The target was a cyanophage protein annotated as containing an outer membrane protein-like beta-barrel domain, and the sequence used may be only one domain of it.

Target sequence: MILKGIAATAATLALSGPALAGPFYANFERNDGFVGSQHGGAINELHVGVDGKLAENVSAYAQAGPAYLQPSSGDGDTQFSGKAGASVAISDSLGAYGEVSFLTGDDDASYGIKTGLRYDF

The site was a stretch of neighbouring strands, where small and hydrophobic residues mixed with polar ones, together with adjoining loops rich in glycine and aspartate. The binder was a nanobody, which reached this surface mainly through its three variable loops, CDR1 to CDR3.

Starting nanobody: QVQLVETGGGLVQPGGSLKLSCAASGSIDSGYLAGWYRQAPGKQRELVATMFTKRITYSEDSVKGRFTISRDNAKNTVYLQMNSLKPEDTAVYYCNALNLYGNPANYWGQGTQVTVSS

The two are predicted to dock like this:
């Protein structure tokens, strides 16, 4: 229950947050997974999103839409997923970025947080 | 990181039943493809059954109708119910968890031996 409430809140904030001035985009993403050489399944996501600059050195995005969970064999299932992220140029050489994400489920939602640094030599 | 530990293997007569358990140290949620694999001596590891959510399950033809994968999210545990066991089911059974969402990752257990013989 709490995870479903958190996922719904995150999706609402991502879809209803401050208007970014950028144009809307569509994004299709397929992530295939293998166990050894054997294909296990995939997640197919079709999102509508927005992106833009929040400051000279800050970019952000949010996107959400249906997600089709497809095993290699058998029927799949349609869920809902979304992600939002930002990147910050700390200096000419160093940047930081982060992303939060969710994928609904029957009982359990998947929730992810990704952060990273990039240094250009 | 997620650690997987299989239990429930053993020696059983043909026609018997066993239930394997795979306990996970972390949550296995909707982003995970859970699976059971087996490897008989001298053979390659082969897929036995997988599940994506409680409603999406798959079993290979050789075990269809006899083996059922399931899970209990409250216990972070994946199961393999094996019925009508045959000598050809003798193998080491491995649990696998493959995260396809967010931060992709692939986890294996250490395996549990199942021996079907009279």
């Amino acid at each position: 229950m709490i995870l479903k409430g958190i996922a719904a809140t995150a999706a609402t904030l991502a879809l209803s947050g401050p208007a970014l001035a950028g144009p809307f985009y569509a994004n299709f993403e397929r992530n295939d997974g293998f166990v050894g050489s054997q294909h296990g399944g995939a997640i197919n996501e079709l999102h509508v999103g927005v992106d833009g600059k929040l400051a000279e050195n800050v970019s952000a995005y949010a996107q959400a839409g249906p997600a089709y969970l497809q095993p290699s064999s058998g029927d799949g299932d349609t869920q809902f997923s979304g992600k939002a992220g930002a990147s910050v140029a700390i200096s000419d050489s160093l940047g930081a970025y982060g992303e939060v994400s969710f994928l609904t489920g029957d009982d359990d939602a998947s929730y992810g947080i990704k952060t990273g640094l990039r240094y250009d030599f | 990181q997620v650690q997987l530990v299989e239990t429930g293997g053993g020696l059983v007569q043909p026609g018997g039943s066993l239930k394997l358990s795979c306990a996970a140290s972390g949550s296995i949620d909707s982003g995970y493809l859970a699976g059971w694999y087996r490897q008989a001596p001298g053979k390659q590891r082969e897929l036995v059954a997988t599940m994506f959510t409680k409603r999406i399950t798959y079993s290979e033809d050789s075990v269809k109708g006899r083996f059922t994968i399931s899970r209990d999210n409250a216990k972070n545990t994946v199961y393999l119910q094996m019925n009508s066991l045959k000598p050809e089911d003798t193998a080491v059974y491995y649990c696998n968890a493959l995260n396809l969402y967010g931060n992709p990752a692939n986890y294996w257990g250490q395996g549990t031996q199942v021996t079907v013989s009279s």

Residues are numbered sequentially along each chain, not by an antibody scheme. All the structures and binding effects here were computed, and however plausible, they remain unmeasured predictions. Each round changed the best design so far, called the parent, and was compared with it.

Round 1 put proline in place of Leu100 and phenylalanine in place of Tyr101, both in CDR3. The leucine had rested on the target's Gly33, Gly41, Ala42 and Ile43. The tyrosine had lain against target residues including Ile43, Phe102 and Leu103, with hydrogen bonds to Glu45 and the backbone of Gly82 and Phe102. Predicted affinity was lower, and the pair was dropped. The variant could not be placed reliably on the target. Proline may have distorted the loop, though the two substitutions could not be separated.

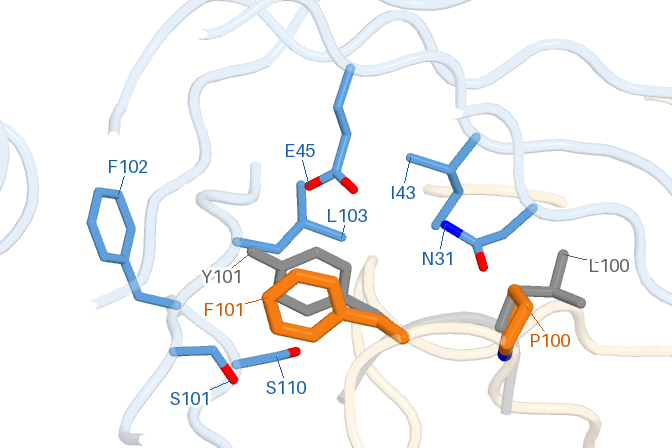
Pro100 and Phe101 near the target's Ile43, Glu45 and Leu103, with old side chains gray, new ones orange and target residues blue. Each close-up shows one of several predicted models, with close polar atoms joined by dashes; a bond that most other predictions lack is treated as absent in the text.

Round 2 paired phenylalanine in place of Tyr101 with methionine in place of Leu98, a CDR3 residue that had touched the target's Gly33. The variant was about level with the parent by the score and was not kept. Methionine extended to the target's Phe34 and Val35, while phenylalanine kept much of the tyrosine's packing without its hydrogen bonds. This suggested that the hydroxyl was dispensable, unless the methionine had made up for it.

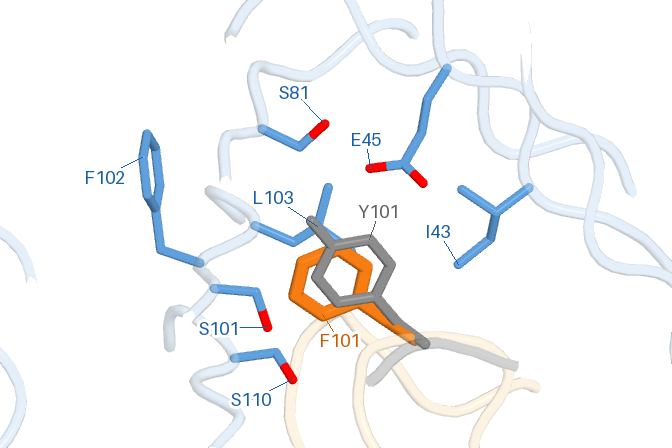
Phe101 with the target's Glu45, Ser101, Phe102 and Leu103.

In round 3, lysine went in place of Ser30 in CDR1. The serine had hydrogen-bonded to the target backbone at Leu103, Thr104, Asp108 and Ser110. The substitution was expected to hurt and was set aside. No dependable binding geometry emerged, but a long lysine would probably struggle to fit where a small residue had sat so near the backbone.

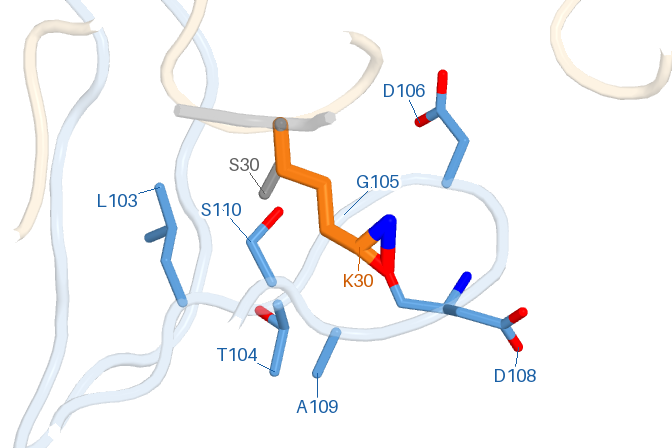
Lys30 beside the target's Leu103, Thr104, Asp108 and Ser110.

Round 4 tried glutamate alone in place of Leu100, the residue covering the target's Gly33 and Gly41 to Ile43. This was expected to be a far weaker binder, so the parent stayed. Its placement was uncertain. The likely cost was burying a charge, which prefers water, against a patch with no charged partner for it.

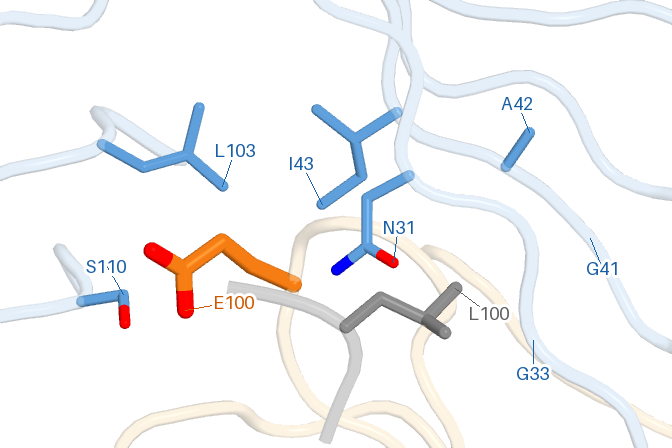
Glu100, laid onto the parent's pose, with the target's Gly33, Gly41, Ala42 and Ile43.

Round 5 placed aspartate in place of Leu33, which had reached from CDR1 to the target's Gly40. Predicted affinity fell sharply, and the substitution was discarded. The complex was too uncertain to read contacts from. Glycine leaves flat backbone exposed, and a hydrophobic side chain probably covered it better than a short, charged one could.

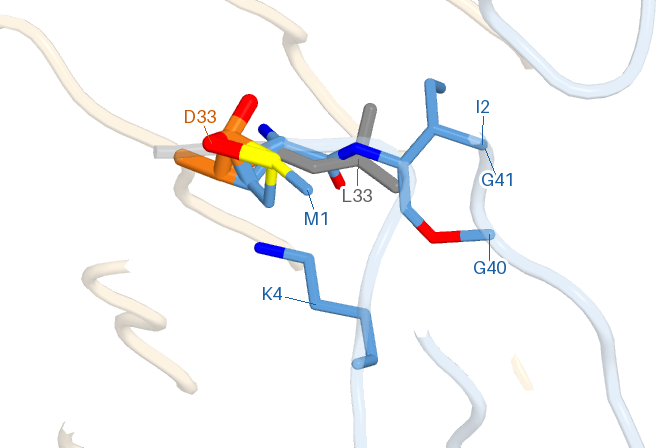
Asp33 near the target's Gly40 and Gly41.

Round 6 combined arginine in place of Lys54, in CDR2, with tyrosine in place of Leu98. The lysine had formed a salt bridge with the target's Asp107, and the leucine had lain on its Gly33. The result was inferior by the score and went no further. With no trustworthy arrangement to inspect, the cause stayed open. Arginine preserved the charge, so the bulky tyrosine ring was one suspect.

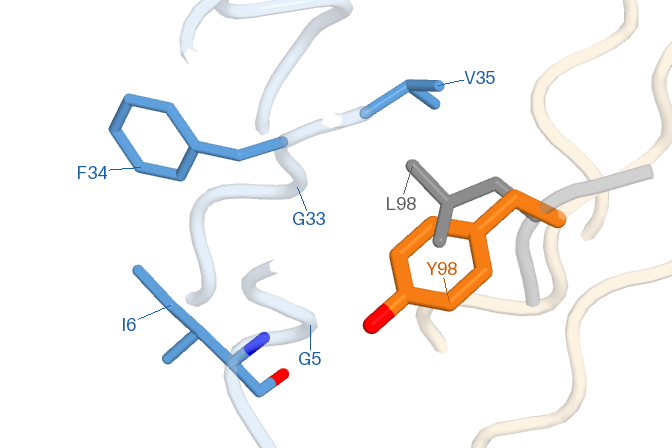
Tyr98 with the target's Gly33, Phe34 and Val35.

Round 7 set glutamine in place of Leu100 and asparagine in place of Tyr101, the neighbours that together had covered the target's strands from Gly33 to Leu103. A weaker binder was predicted, and neither was retained. The model found no convincing way to dock it. Two polar amides presumably replaced too little of the lost hydrophobic surface.

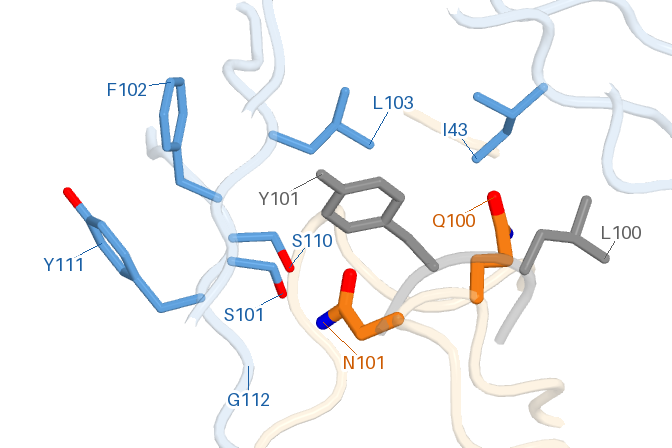
Gln100 and Asn101 near the target's Ile43, Phe102 and Leu103.

Round 8 introduced aspartate in place of Thr53 and leucine in place of Tyr58, both in CDR2. The threonine had only grazed the target's Leu69, Asp77 and Asp106, and the tyrosine had leaned on its Ser73. Predicted affinity was essentially unchanged, and the parent stood. The aspartate gained a hydrogen bond to the backbone of the target's Asp106 but sat near three target aspartates, while the leucine contacted Pro71 to Ser73. New contacts and charge repulsion may have cancelled.

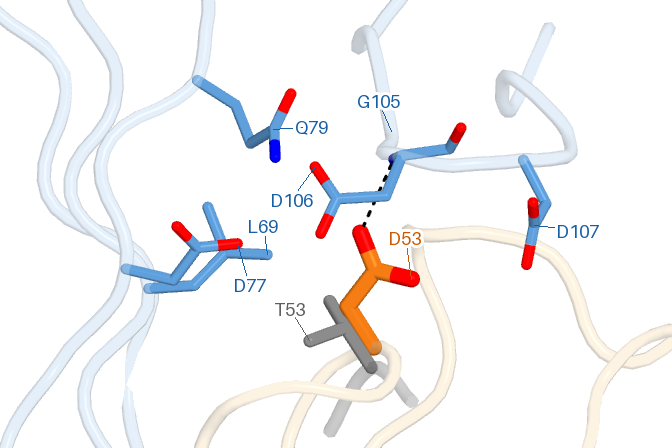
Asp53 among the target's Asp77, Asp106 and Asp107.

Round 9 used threonine in place of Ile56, a CDR2 residue seated against the target's Pro71, Gly76 and Asp77. This was expected to help greatly, and the variant became the parent. Threonine touched the same three residues, so its own contacts did not explain the gain. Nearby, the binder's Thr53 and Lys54 engaged the target's Asp106 and its Arg55 settled against Asp77, although the salt bridge to Asp107 was lost. A smaller, more polar side chain perhaps let CDR2 nestle among the acidic loops.

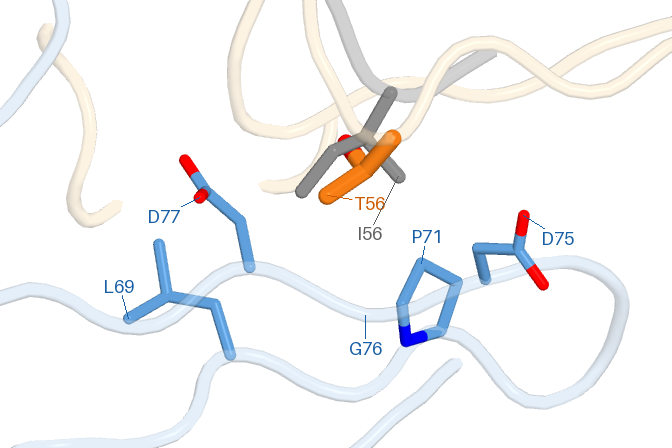
Thr56 with the target's Pro71, Gly76 and Asp77.

Round 10 brought phenylalanine in place of Tyr101 and glutamate in place of Asn106, also in CDR3. In this parent, the tyrosine had kept its packing and its bonds to the target backbone but not the one to Glu45. The asparagine had merely brushed the target's Phe34 to Gly36. The pair was superior by the score, and both were carried forward. Phenylalanine lay on the target's Ser101, Phe102, Leu103 and Ser110, while glutamate remained peripheral. The ring alone seemed to suffice, as in round 2, but neither substitution could be credited with the gain.

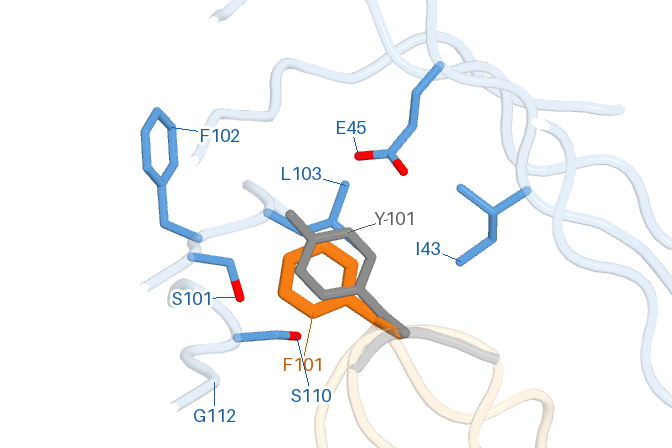
Phe101 beside the target's Ser101, Phe102, Leu103 and Ser110.

Round 11 tested glycine in place of Ser30, by then in only light contact with the target, and tryptophan in place of Leu100, still on the target's Gly33 and Gly41 to Ile43. Predicted affinity was much lower, and both were rejected. Tryptophan kept the leucine's contacts and added the target's Asp32. However, the binder's Asp29 lost its hydrogen bond to the target's Ser110 and moved near the like-charged Asp106. Either an oversized ring or a loosened CDR1 could have been responsible.

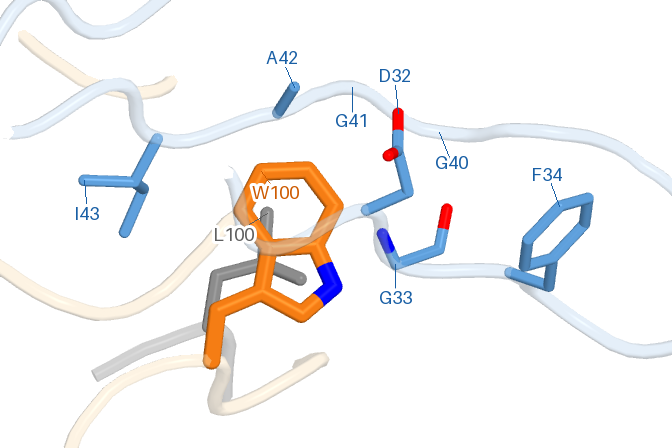
Trp100 over the target's Asp32, Gly33, Gly41 and Ile43.

In round 12, alanine went in place of Leu98, which had been covering the target's Gly33 and Phe34. It was expected to hurt badly and was not adopted. Alanine made no lasting contact, and the binder's Asn96 and Leu100 lost their packing on the target's Val35 and Gly41, respectively. The leucine's reach apparently supported its neighbours as well as its own contacts.

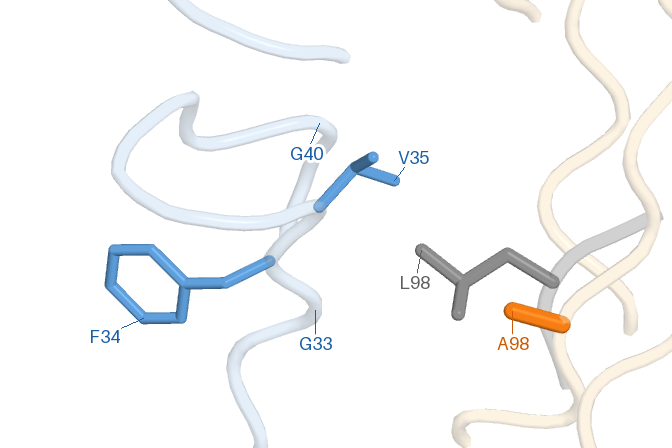
Ala98 with the target's Gly33, Phe34 and Val35.

Round 13 had asparagine in place of Tyr58, which had rested on the target's Ser73 and Gly74, and serine in place of Glu106, at the edge of the interface. The variant was expected to be a weaker binder, leaving the parent unchanged. Asparagine hydrogen-bonded to the target's Ser73, and serine had no persistent contact. Water-exposed hydrogen bonds may have been a poor trade for packing, though losing the glutamate could also have mattered.

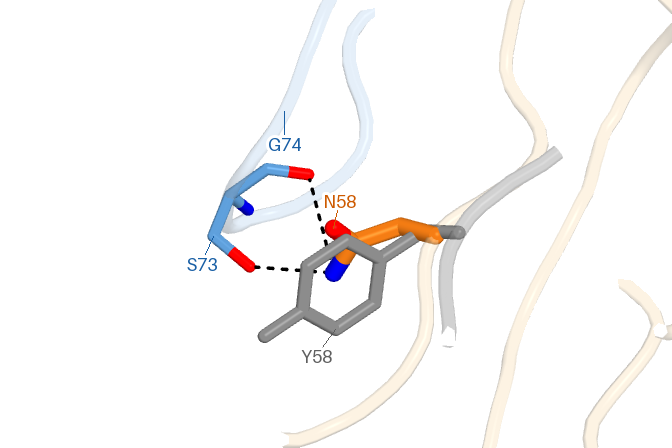
Asn58 beside the target's Ser73 and Gly74.

Round 14 put isoleucine in place of Leu100, on the target's Gly33 and Gly41 to Ile43, and arginine in place of Gly102, a CDR3 residue with no regular contact. Predicted affinity was higher, and this became the parent. Isoleucine held the leucine's contacts and added the target's Asn31 and Asp32. Arginine formed salt bridges with the target's Glu29 and Glu45, despite the nearby positive charge of Lys83. Broader packing and new charge pairing were both plausible contributors, and neither was tested alone.

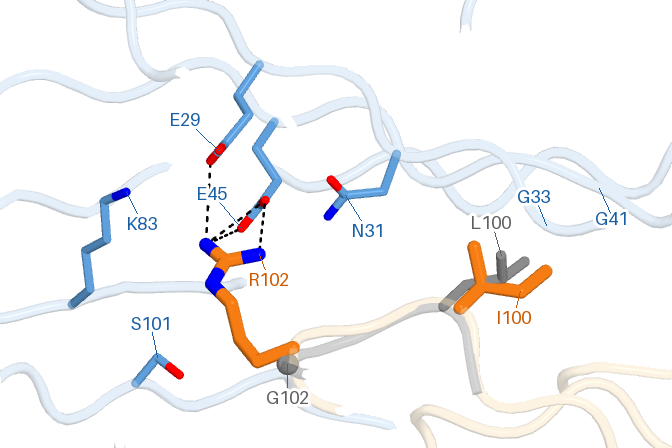
Ile100 and Arg102 with the target's Glu29, Asn31, Gly33, Glu45 and Lys83.

Round 15 tried leucine in place of Tyr58, on the target's Ser73 and Gly74, with glutamine in place of Ile100, on the strand patch around its Ala42. The design was far inferior by the score and was abandoned. It could not be positioned with confidence. Leucine had been tolerated in round 8, whereas every variant with a polar residue at binder position 100 had fared worse, so glutamine was the likelier cause.

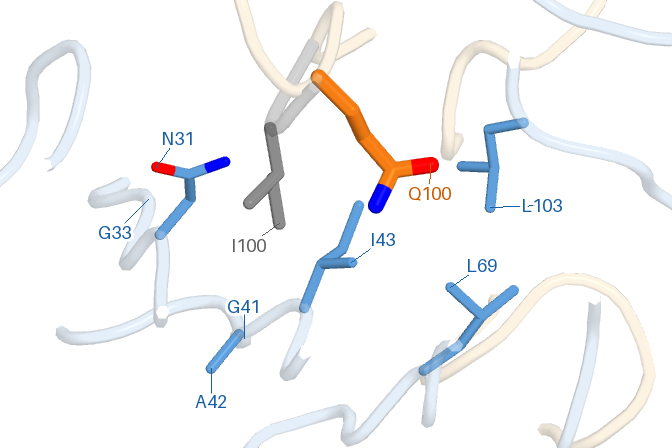
Gln100, laid onto the parent's pose, near the target's Asn31, Gly33, Ala42 and Ile43.

Round 16 set lysine in place of Thr53 and alanine in place of Arg55, both in CDR2. The threonine had hydrogen-bonded to the target's Asp77 and touched Asp106, while the arginine had formed a salt bridge with Asp77. The pair was expected to hurt and was not kept. Lysine paired with the target's Asp108 and alanine lay against Asp106, but the binder shifted and its Thr56 left the target's Pro71. One new salt bridge apparently could not replace the hold on Asp77.

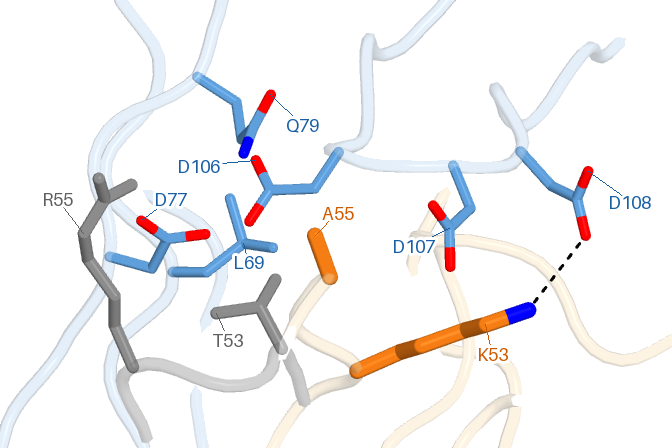
Lys53 and Ala55 with the target's Asp77, Asp106 and Asp108.

The best design overall was the one from round 14, carrying Thr56, Ile100, Phe101, Arg102 and Glu106. Its interface was modelled with confidence, and its predicted affinity was far higher than that of the starting nanobody.

Final nanobody: QVQLVETGGGLVQPGGSLKLSCAASGSIDSGYLAGWYRQAPGKQRELVATMFTKRTTYSEDSVKGRFTISRDNAKNTVYLQMNSLKPEDTAVYYCNALNIFRNPAEYWGQGTQVTVSS

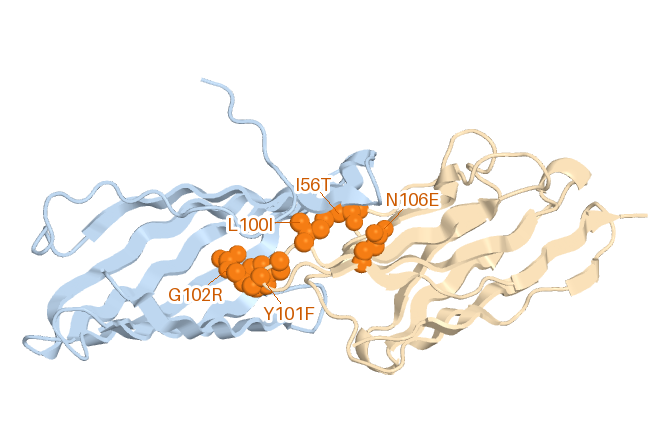
The whole final complex, with the target pale blue, the binder pale orange and the side chains that differ from the start as orange spheres.

The predictions favored a binder that laid medium-sized hydrophobic side chains on this target's glycine-rich strands: leucine at binder positions 33 and 98, and isoleucine or leucine at 100. Beside them, they favored an aromatic ring at 101 against the target's Phe102 and Leu103, and arginine at 102 reaching Glu29 and Glu45, although those substitutions were only tested in pairs. Facing the target's acidic loops, the clearest single gain came from threonine at binder position 56, and the best design kept Thr53 and Arg55 on the target's Asp77, Tyr58 on its Ser73, and a small Ser30 near its backbone.

The predictions argued most clearly against a negative charge at binder positions 33 or 100, alanine at 98 and lysine at 30. Paired substitutions also cautioned against glutamine, proline or tryptophan at 100, tyrosine at 98, asparagine at 101, and giving up the contacts with the target's Asp77.